# Fitting antibody loops to a helical patch on a bacterial isomerase

Helices at a protein surface offer an antibody a mixed bargain. Burying their leucines, valines and alanines is favorable, but covering the polar groups between them strips away water that the binder must replace. This site on 5-carboxymethyl-2-hydroxymuconate Delta-isomerase from Vogesella poses just that problem, with glutamines, a histidine and an aspartate scattered among nonpolar side chains.

The target sequence: MPHLYLEYSDNLAGFDAATALQQANLALEASGQFSEIDIKSRASMVSCYQVGTARDPQRAFIHARLAILEGRSEAVQQTLAQLVLDALLVHCPADPAQDVQVSCEIQQIARASYAKQHRHGQP

The starting antibody Fv, with heavy and light variable domains: VH: QVQLVQSGAEVKKPGASVKVSCKASGYTFTSHYINWMRQAPGQGLEWMGWIITSTDFKKYADKFQGRVTFTLDTSISTAYMELSRLRSDDTAVYYCARVSLLGYALDYWGQGTLVTVSS VL: DVVMTQSPLSLPVTLGQPASISCRSSQSLGKKKLYIILHWYLQKPGQSPQLLIYKESNRASGVPDRFSGSGSGTDFTLKISRVEAEDVGVYYCMQAGGFLLTFGQGTKLEIK

Predicted complex (target, then binder):
């Protein structure tokens, strides 16, 4: 654990989600909060979406949810959200015609309802 | 108009500490990271670390881990860098710089603070 | 971690001639598709560094169009199409990926 969930609108030409996930994982590792191998991220390109009430094909979004075990302070959670947000902004396409909203939220997972096992692979 | 104004030159003896200030103006201080660099006489630029001004989170370059401390006073839009247990090879010009959120570029730099360490 | 190597370290140029500076990352992304973000700075004599090119190829505000940046992966280039006297100084590349910032050694550009 942690788990990062990235969703983005399909109108972001040039957005390399795989690279953005890697940068976000590097940001999470840099926070000192997680073991590197435990950081798991994934992305979904969304083809059915609406930003606001206007039919404007230039409106876009990138949203991350970071699921972490409970117990970290608000200050740590703010730092994690900021690190992920900034990693996503680096990889956000710079098309000036687009209006892109980028966000990250933290979701806490209760320890009592979380289970995990690691089956180690060997070469 | 974005400006970063640093404190004045300092002369220190080996074993002492130095604290350099960096006062920002012309933008919302908490909307950008601050980075610290140094440059020894006749040498290249060396990154020391960064601080997220909105959360007080710090990342230090490995070389300085354990000797450097970054702090903030957001009420006066000021960042501080303190380097302890000074040695003669810490003689350098120390810079603060603001981070652009578009790619982590250092878009505005302070004027530099010369720290001389001599016995 | 990442070492940025500039070439050449000293660059004497005749006024009006082109100049080219290269910057190479020691930590190739290998077969992994890691995005290296590269910036260029100019430090004129007696001044603080100033941002010249950001994200490989974008000129910072006020930078003349005779400056251009290119490259990706591990190899990056700064070009000056026609060197002017005001271009004298030390040019640094800096990588910004992976939350560690790394400068190259610097390239001192001088007029012959």
């Amino acid at each position: 654990m942690p788990h990062l969930y990235l969703e983005y609108s399909d109108n972001l030409a040039g957005f390399d989600a795989a690279t953005a996930l890697q940068q976000a994982n590097l940001a999470l590792e840099a926070s000192g909060q997680f073991s590197e191998i435990d950081i798991k991220s994934r992305a979904s390109m969304v083809s059915c979406y609406q930003v606001g009430t206007a039919r404007d094909p230039q409106r876009a979004f990138i949203h991350a949810r970071l699921a972490i075990l409970e117990g970290r302070s608000e200050a740590v959670q703010q730092t994690l959200a900021q690190l992920v947000l900034d990693a996503l902004l680096v990889h956000c396409p710079a098309d000036p015609a687009q209006d892109v909203q980028v966000s990250c939220e933290i979701q806490q997972i209760a320890r009592a309802s979380y289970a995990k096992q690691h089956r180690h692979g060997q070469p | 108009q974005v400006q970063l104004v640093q404190s004045g030159a300092e002369v220190k003896k080996p074993g002492a500490s130095v604290k350099v200030s960096c006062k920002a103006s012309g933008y919302t201080f908490t909307s950008h990271y601050i980075n610290w660099m140094r440059q020894a006489p006749g040498q290249g630029l060396e990154w020391m670390g960064w601080i997220i001004t909105s959360t007080d989170f710090k990342k230090y370059a490995d070389k300085f881990q354990g000797r450097v401390t970054f702090t903030l006073d957001t009420s006066i839009s000021t960042a501080y860098m303190e380097l302890s247990r000074l040695r003669s090879d810490d003689t350098a010009v120390y810079y603060c710089a603001r981070v652009s959120l578009l790619g982590y570029a250092l878009d505005y730099w302070g004027q530099g603070t010369l720290v001389t360490v001599s016995s | 971690d990442v070492v940025m190597t500039q070439s050449p370290l000293s660059l004497p140029v005749t006024l009006g001639q082109p100049a080219s500076i290269s910057c190479r990352s020691s930590q190739s992304l290998g077969k992994k598709k890691l995005y290296i973000i590269l910036h260029w700075y100019l430090q004129k004599p007696g001044q603080s560094p100033q941002l010249l090119i950001y994200k490989e190829s974008n000129r910072a505000s006020g930078v003349p169009d005779r400056f251009s940046g290119s490259g990706s992966g591990t190899d990056f280039t700064l070009k000056i199409s026609r060197v002017e006297a005001e271009d004298v100084g030390v040019y640094y590349c800096m990588q910004a990926g992976g939350f560690l910032l790394t400068f190259g050694q610097g390239t001192k550009l001088e007029i012959k």

Nothing here is measured at the bench: structures and outcomes alike are computational predictions. Numbering runs sequentially along each chain and follows no antibody scheme. Binder residues are marked heavy or light, and all other numbered residues belong to the target.

## Trial 1: light L34K

Light Leu34, in CDR-L1, only grazes the target's Gln22. This mutation replaces it with a longer, positively charged lysine. In summary, the predicted change is neutral, and the starting design remains the running best.

The lysine rests against Leu26. Its hydrocarbon stem may be an adequate substitute for leucine, without adding anything useful.

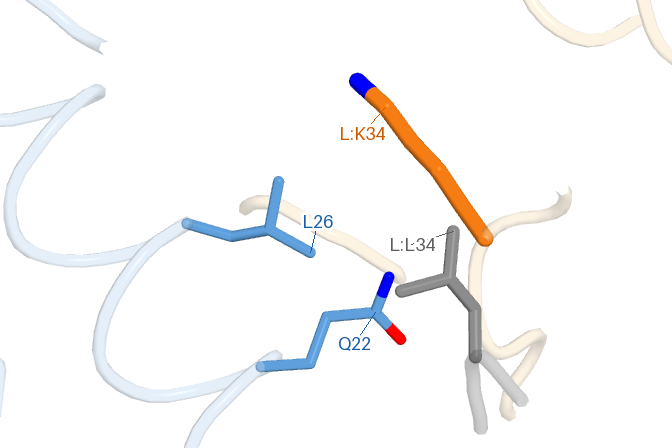
Light L34K, with the old side chain in gray, the new one in orange, and target Gln22 and Leu26 in blue. Throughout, dashed lines are the polar contacts of just the one model drawn; the description keeps to bonds found in a majority of the models.

## Trial 2: heavy G103S

Heavy Gly103, in CDR-H3, makes marginal contact with Val90 and here becomes serine. In simulations of the complex, the variant is predicted to bind more favorably than the running best, so G103S is carried forward.

Serine has just as little contact with Val90, but interactions appear elsewhere. Heavy Leu101 packs against Asp86, heavy Tyr104 hydrogen-bonds to the Asp86 backbone, and light Lys33 makes a backbone hydrogen bond with Gln22. Glycine is unusually flexible, so replacing it may steady the loop and help position its neighbors.

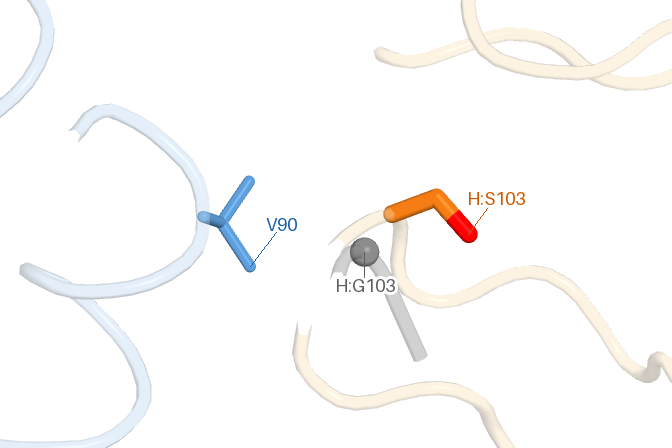
Heavy G103S beside target Val90.

## Trial 3: heavy I52Q

Heavy Ile52, in CDR-H2, lies against Leu83. Glutamine puts a polar amide in its place. The variant is predicted to associate far less readily than the running best, and isoleucine stays.

No reliable bound arrangement emerges, so there are no new contacts to interpret. A plausible reason is that the amide gives up water next to a leucine side chain that offers no hydrogen bonds in return.

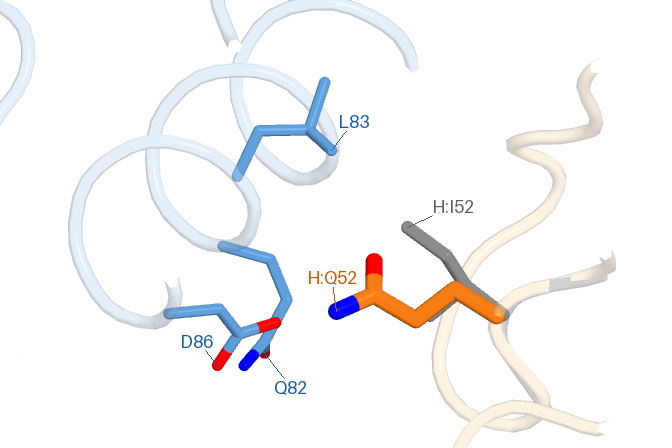
Heavy I52Q laid onto the earlier design's pose, with target Gln82, Leu83 and Asp86.

## Trial 4: heavy L101R

Heavy Leu101, in CDR-H3, sets a nonpolar side chain against the acidic Asp86. The mutation makes it arginine. This seems to help predicted binding, and L101R joins the running best.

Arginine forms a salt bridge with Asp86. Heavy Leu102 also gains contact with Leu89 and light Gly98 makes a backbone hydrogen bond with Gln23, while heavy Tyr104 loses its packing on Gln23. The likely benefit is that the target's carboxylate now has an oppositely charged partner.

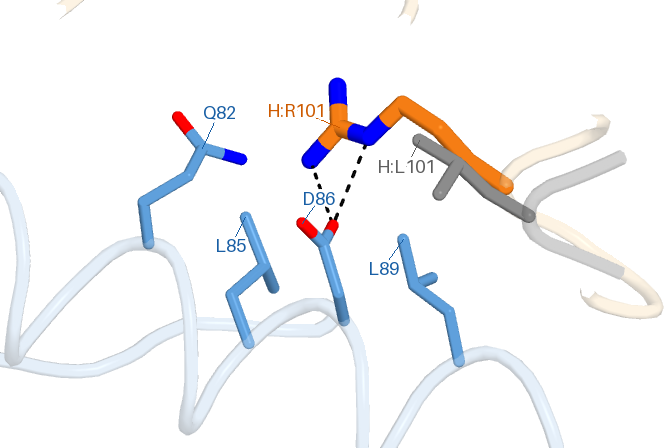
Heavy L101R with target Gln82, Leu85, Asp86 and Leu89.

## Trial 5: heavy Y33R

Heavy Tyr33, in CDR-H1, both packs against Asp86 and hydrogen-bonds to it. Arginine is tried here too. The prediction classes the mutant as affinity-neutral, and tyrosine is retained.

The new arginine makes its own salt bridge with Asp86. Heavy Thr55 gains packing on Thr79, and light Phe99 trades Asp86 for Ala30. However, light Tyr35 loses its backbone hydrogen bond with Gln22, and light Ile37 leaves Val90. These shifts may cancel, or a second positive charge may add little once heavy Arg101 is present.

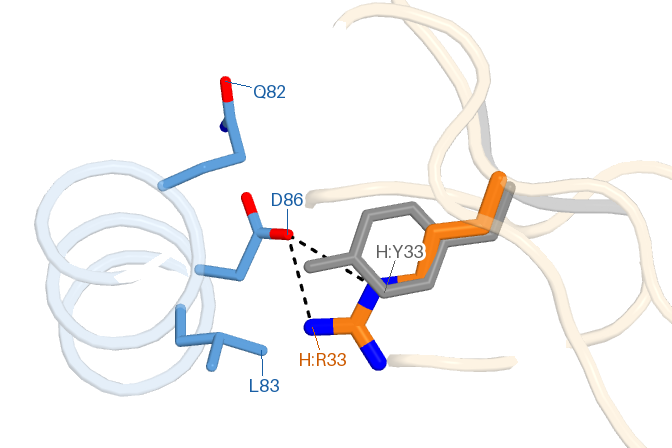
Heavy Y33R with target Gln82, Leu83 and Asp86.

## Trial 6: heavy Y104W

Heavy Tyr104, in CDR-H3, covers Asp86 and Val90. Tryptophan offers a larger aromatic face. The variant is predicted to bind more favorably than the running best, and Y104W is kept.

Tryptophan packs against Asp86 but does not hold the Val90 contact. Elsewhere, heavy Tyr33 meets Gln82, and heavy Trp50 settles on Leu83 as light Phe99 leaves it. The gain may therefore come from a reseating of the surrounding loops, since the ring's own contacts do not explain it.

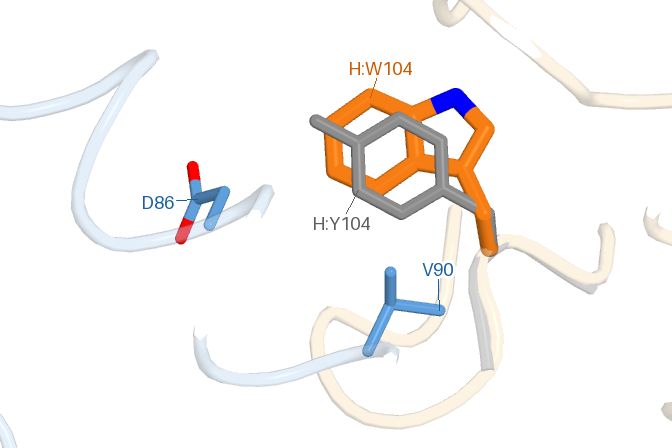
Heavy Y104W with target Asp86 and Val90.

## Trial 7: heavy Y33A

Heavy Tyr33 now touches Gln82, Leu83 and Asp86, still hydrogen-bonding to the aspartate. Alanine removes both ring and hydroxyl. The computed result amounts to a neutral change, leaving the running best as it is.

Alanine makes no persistent contact. Heavy Ile52 also loses Leu83, and light Tyr35 loses its backbone bond with Gln22. In apparent compensation, heavy Ser54 hydrogen-bonds to Gln82, heavy Trp104 hydrogen-bonds to Asp86, and heavy Thr55 reaches Ala75. A well-connected side chain can evidently be dispensable.

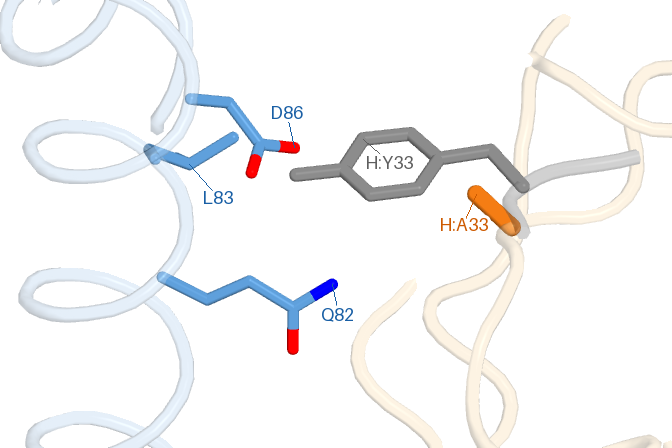
Heavy Y33A with target Gln82, Leu83 and Asp86.

## Trial 8: light F99L

Light Phe99, in CDR-L3, spans Gln23, Ala27, Asp86 and Ala87. Leucine keeps the position hydrophobic with less bulk. This variant is expected to associate more readily than the running best, and F99L is carried forward.

Leucine gives up Gln23 but holds Ala27, Asp86 and Ala87, while heavy Trp104 picks up Val90. A branched side chain may fit against these alanines more comfortably than a flat ring, letting CDR-H3 settle alongside.

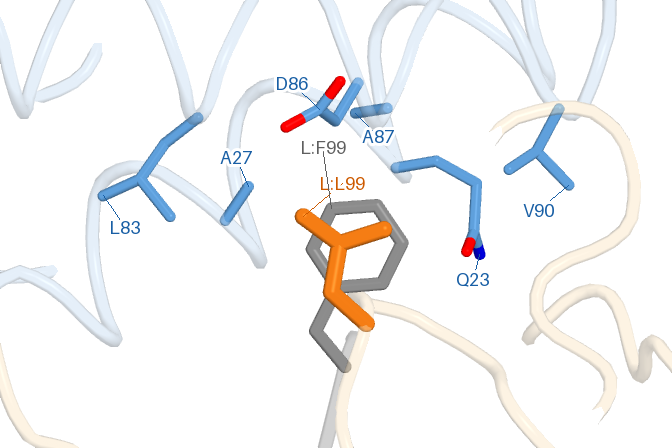
Light F99L with target Gln23, Ala27, Leu83, Asp86, Ala87 and Val90.

## Trial 9: heavy L102F

Heavy Leu102, in CDR-H3, only brushes Leu89 and Val90 in the running best. Phenylalanine extends its reach. The swap looks binding-neutral in the prediction and is not kept.

The ring does pack against Leu89. That contact may be too peripheral to matter much.

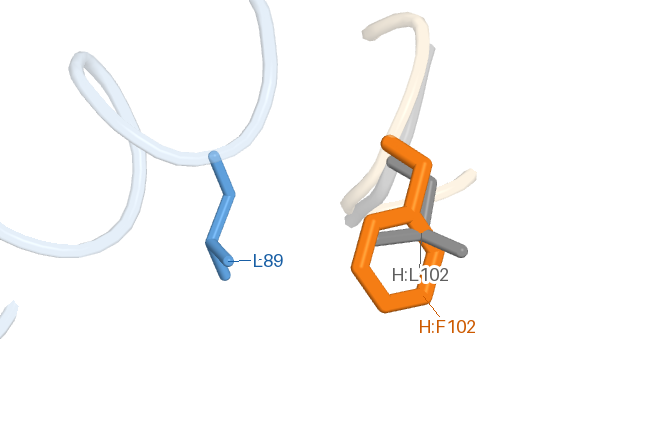
Heavy L102F beside target Leu89.

## Trial 10: heavy Y33H

Heavy Tyr33, packed against Asp86 and hydrogen-bonded to it, becomes the smaller, more polar histidine. The prediction classes this mutant as affinity-reducing, so tyrosine stays.

Histidine preserves the hydrogen bond but loses the packing, while hydrogen bonds form from heavy Ser54 to Gln82 and from heavy Trp104 to Asp86. These contacts do not explain the decline, because alanine also loses the packing and is tolerated, albeit before light F99L. Perhaps partly burying histidine's polar ring carries a cost of its own.

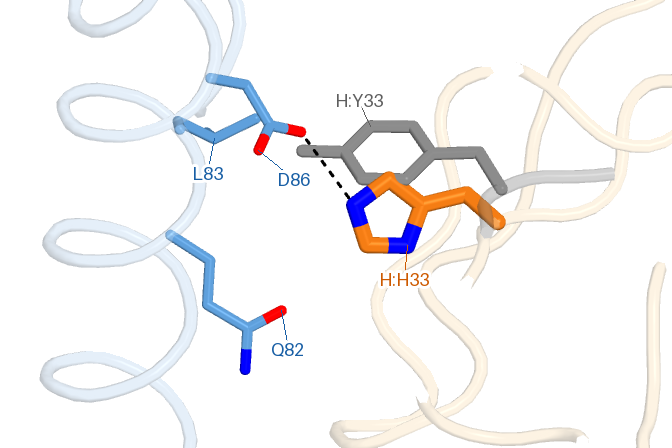
Heavy Y33H with target Gln82, Leu83 and Asp86.

## Trial 11: heavy R101F

Heavy Arg101 holds the salt bridge with Asp86. Phenylalanine offers comparable bulk without the charge. The predicted result is a setback, and arginine is retained.

The ring merely skims Asp86, Leu89 and Val90. Like leucine at this position, it cannot pair with a carboxylate, which suggests that size alone does not account for arginine's advantage.

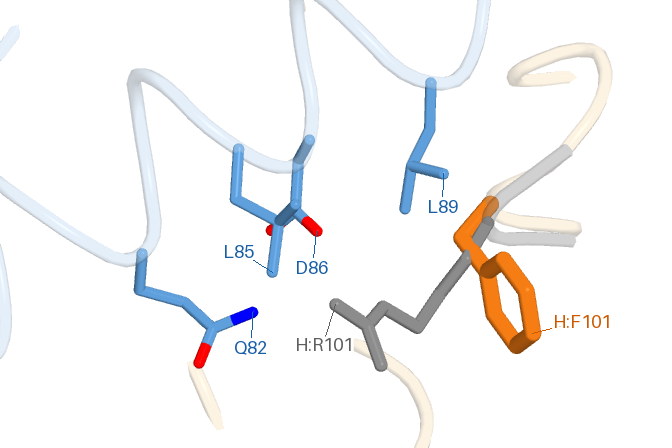
Heavy R101F with target Gln82, Leu85, Asp86 and Leu89.

## Trial 12: heavy L102I

Heavy Leu102, at the fringe of Leu89 and Val90, is changed to its isomer isoleucine. In the simulated complex, the variant is expected to bind about as favorably as the running best, which keeps leucine.

Isoleucine makes the same glancing contacts. Together with the phenylalanine result, this suggests that the exact hydrophobic shape matters little here.

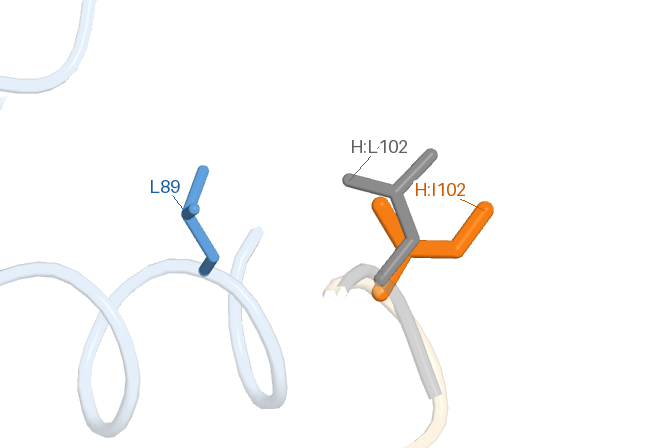
Heavy L102I beside target Leu89.

## Trial 13: heavy F57I

Heavy Phe57, in CDR-H2, lies across Ser31 and Thr79. Isoleucine is also hydrophobic, but shorter and branched. The variant is predicted to associate far less readily than the running best and is set aside.

Isoleucine keeps Thr79 but misses Ser31. Its neighbors suffer too: heavy Ile52 loses Leu83, and heavy Thr55 loses its hydrogen bond to Thr79. The ring probably bridges two target helices and braces the rest of the loop.

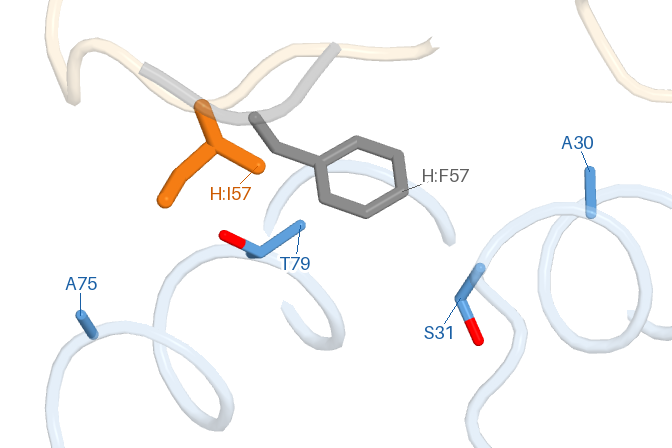
Heavy F57I with target Ala30, Ser31, Ala75 and Thr79.

## Trial 14: heavy R101G

Heavy Arg101, the salt-bridge partner of Asp86, becomes glycine. This seems to hurt predicted binding severely, and arginine stays.

Glycine has only faint contact with Leu89 and Val90, and heavy Trp104 no longer packs against Asp86. The drop is larger than with phenylalanine, plausibly because glycine loosens CDR-H3 as well as removing the charge.

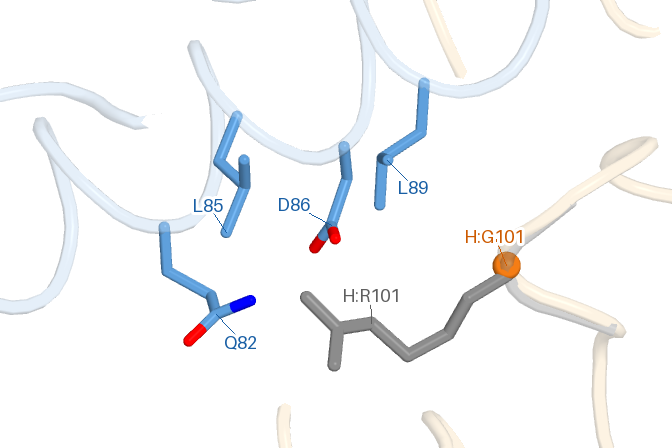
Heavy R101G with target Gln82, Leu85, Asp86 and Leu89.

## Trial 15: heavy S103L

Heavy Ser103 scarcely reaches Val90. Leucine replaces its hydroxyl with a larger nonpolar group. The mutant is classed as affinity-neutral in the prediction, and serine remains.

Leucine engages Val90 no more than serine does. The hydroxyl thus appears unnecessary, consistent with the idea that the earlier gain comes from replacing a flexible glycine.

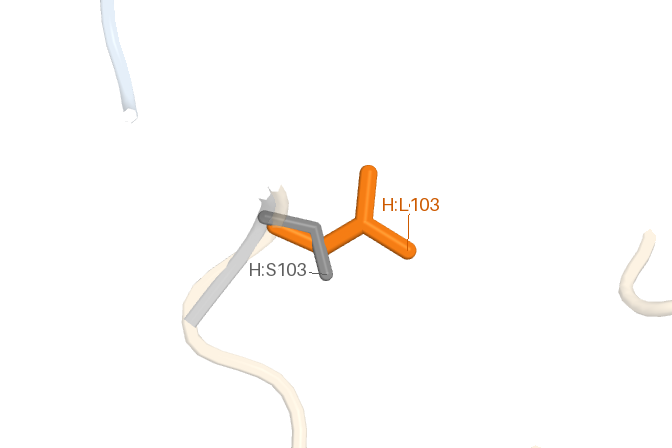
A close-up of heavy S103L, with no target residue near enough to be drawn.

## Heavy G103S+L101R+Y104W with light F99L

The best design in the series combines these four mutations. It ranks far above the start, and its interface is predicted with confidence.

Its sequence: VH: QVQLVQSGAEVKKPGASVKVSCKASGYTFTSHYINWMRQAPGQGLEWMGWIITSTDFKKYADKFQGRVTFTLDTSISTAYMELSRLRSDDTAVYYCARVSRLSWALDYWGQGTLVTVSS VL: DVVMTQSPLSLPVTLGQPASISCRSSQSLGKKKLYIILHWYLQKPGQSPQLLIYKESNRASGVPDRFSGSGSGTDFTLKISRVEAEDVGVYYCMQAGGLLLTFGQGTKLEIK

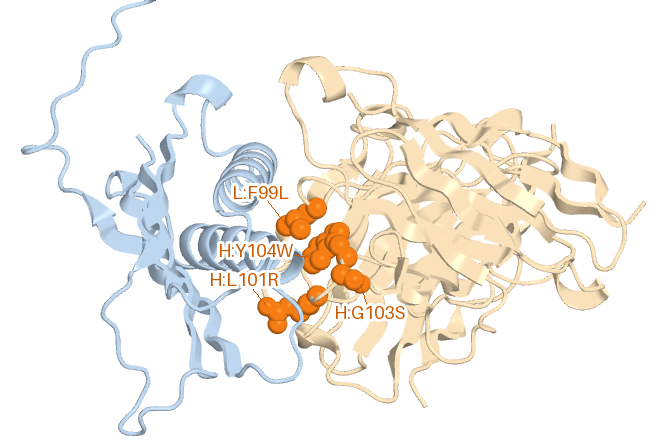
The whole final complex, with the target in pale blue, the binder in pale orange, and the side chains that differ from the start as orange spheres.

## What this target wants from a binder

The predictions favor a positive partner for Asp86 surrounded by well-fitted hydrophobic side chains. Heavy Arg101 supplies the charge, heavy Trp104 covers Asp86 and Val90, and light Leu99 suits the Ala27 and Ala87 surface better than phenylalanine. In CDR-H2, they favor nonpolar heavy Ile52 against Leu83 and aromatic heavy Phe57 across Ser31 and Thr79. Light Tyr35 also contacts Thr19, Gln22 and His91, though no trial tests its importance.

Other positions allow more freedom. Heavy 103 does about equally well with serine or leucine, heavy 102 accepts several hydrophobic shapes, and light 34 takes leucine or lysine. Heavy 33 tolerates arginine or alanine in place of tyrosine.

The predictions argue against glycine at heavy 103, histidine at heavy 33 and a nonpolar side chain at heavy 101. They argue most strongly against glutamine at heavy 52, isoleucine at heavy 57 and glycine at heavy 101.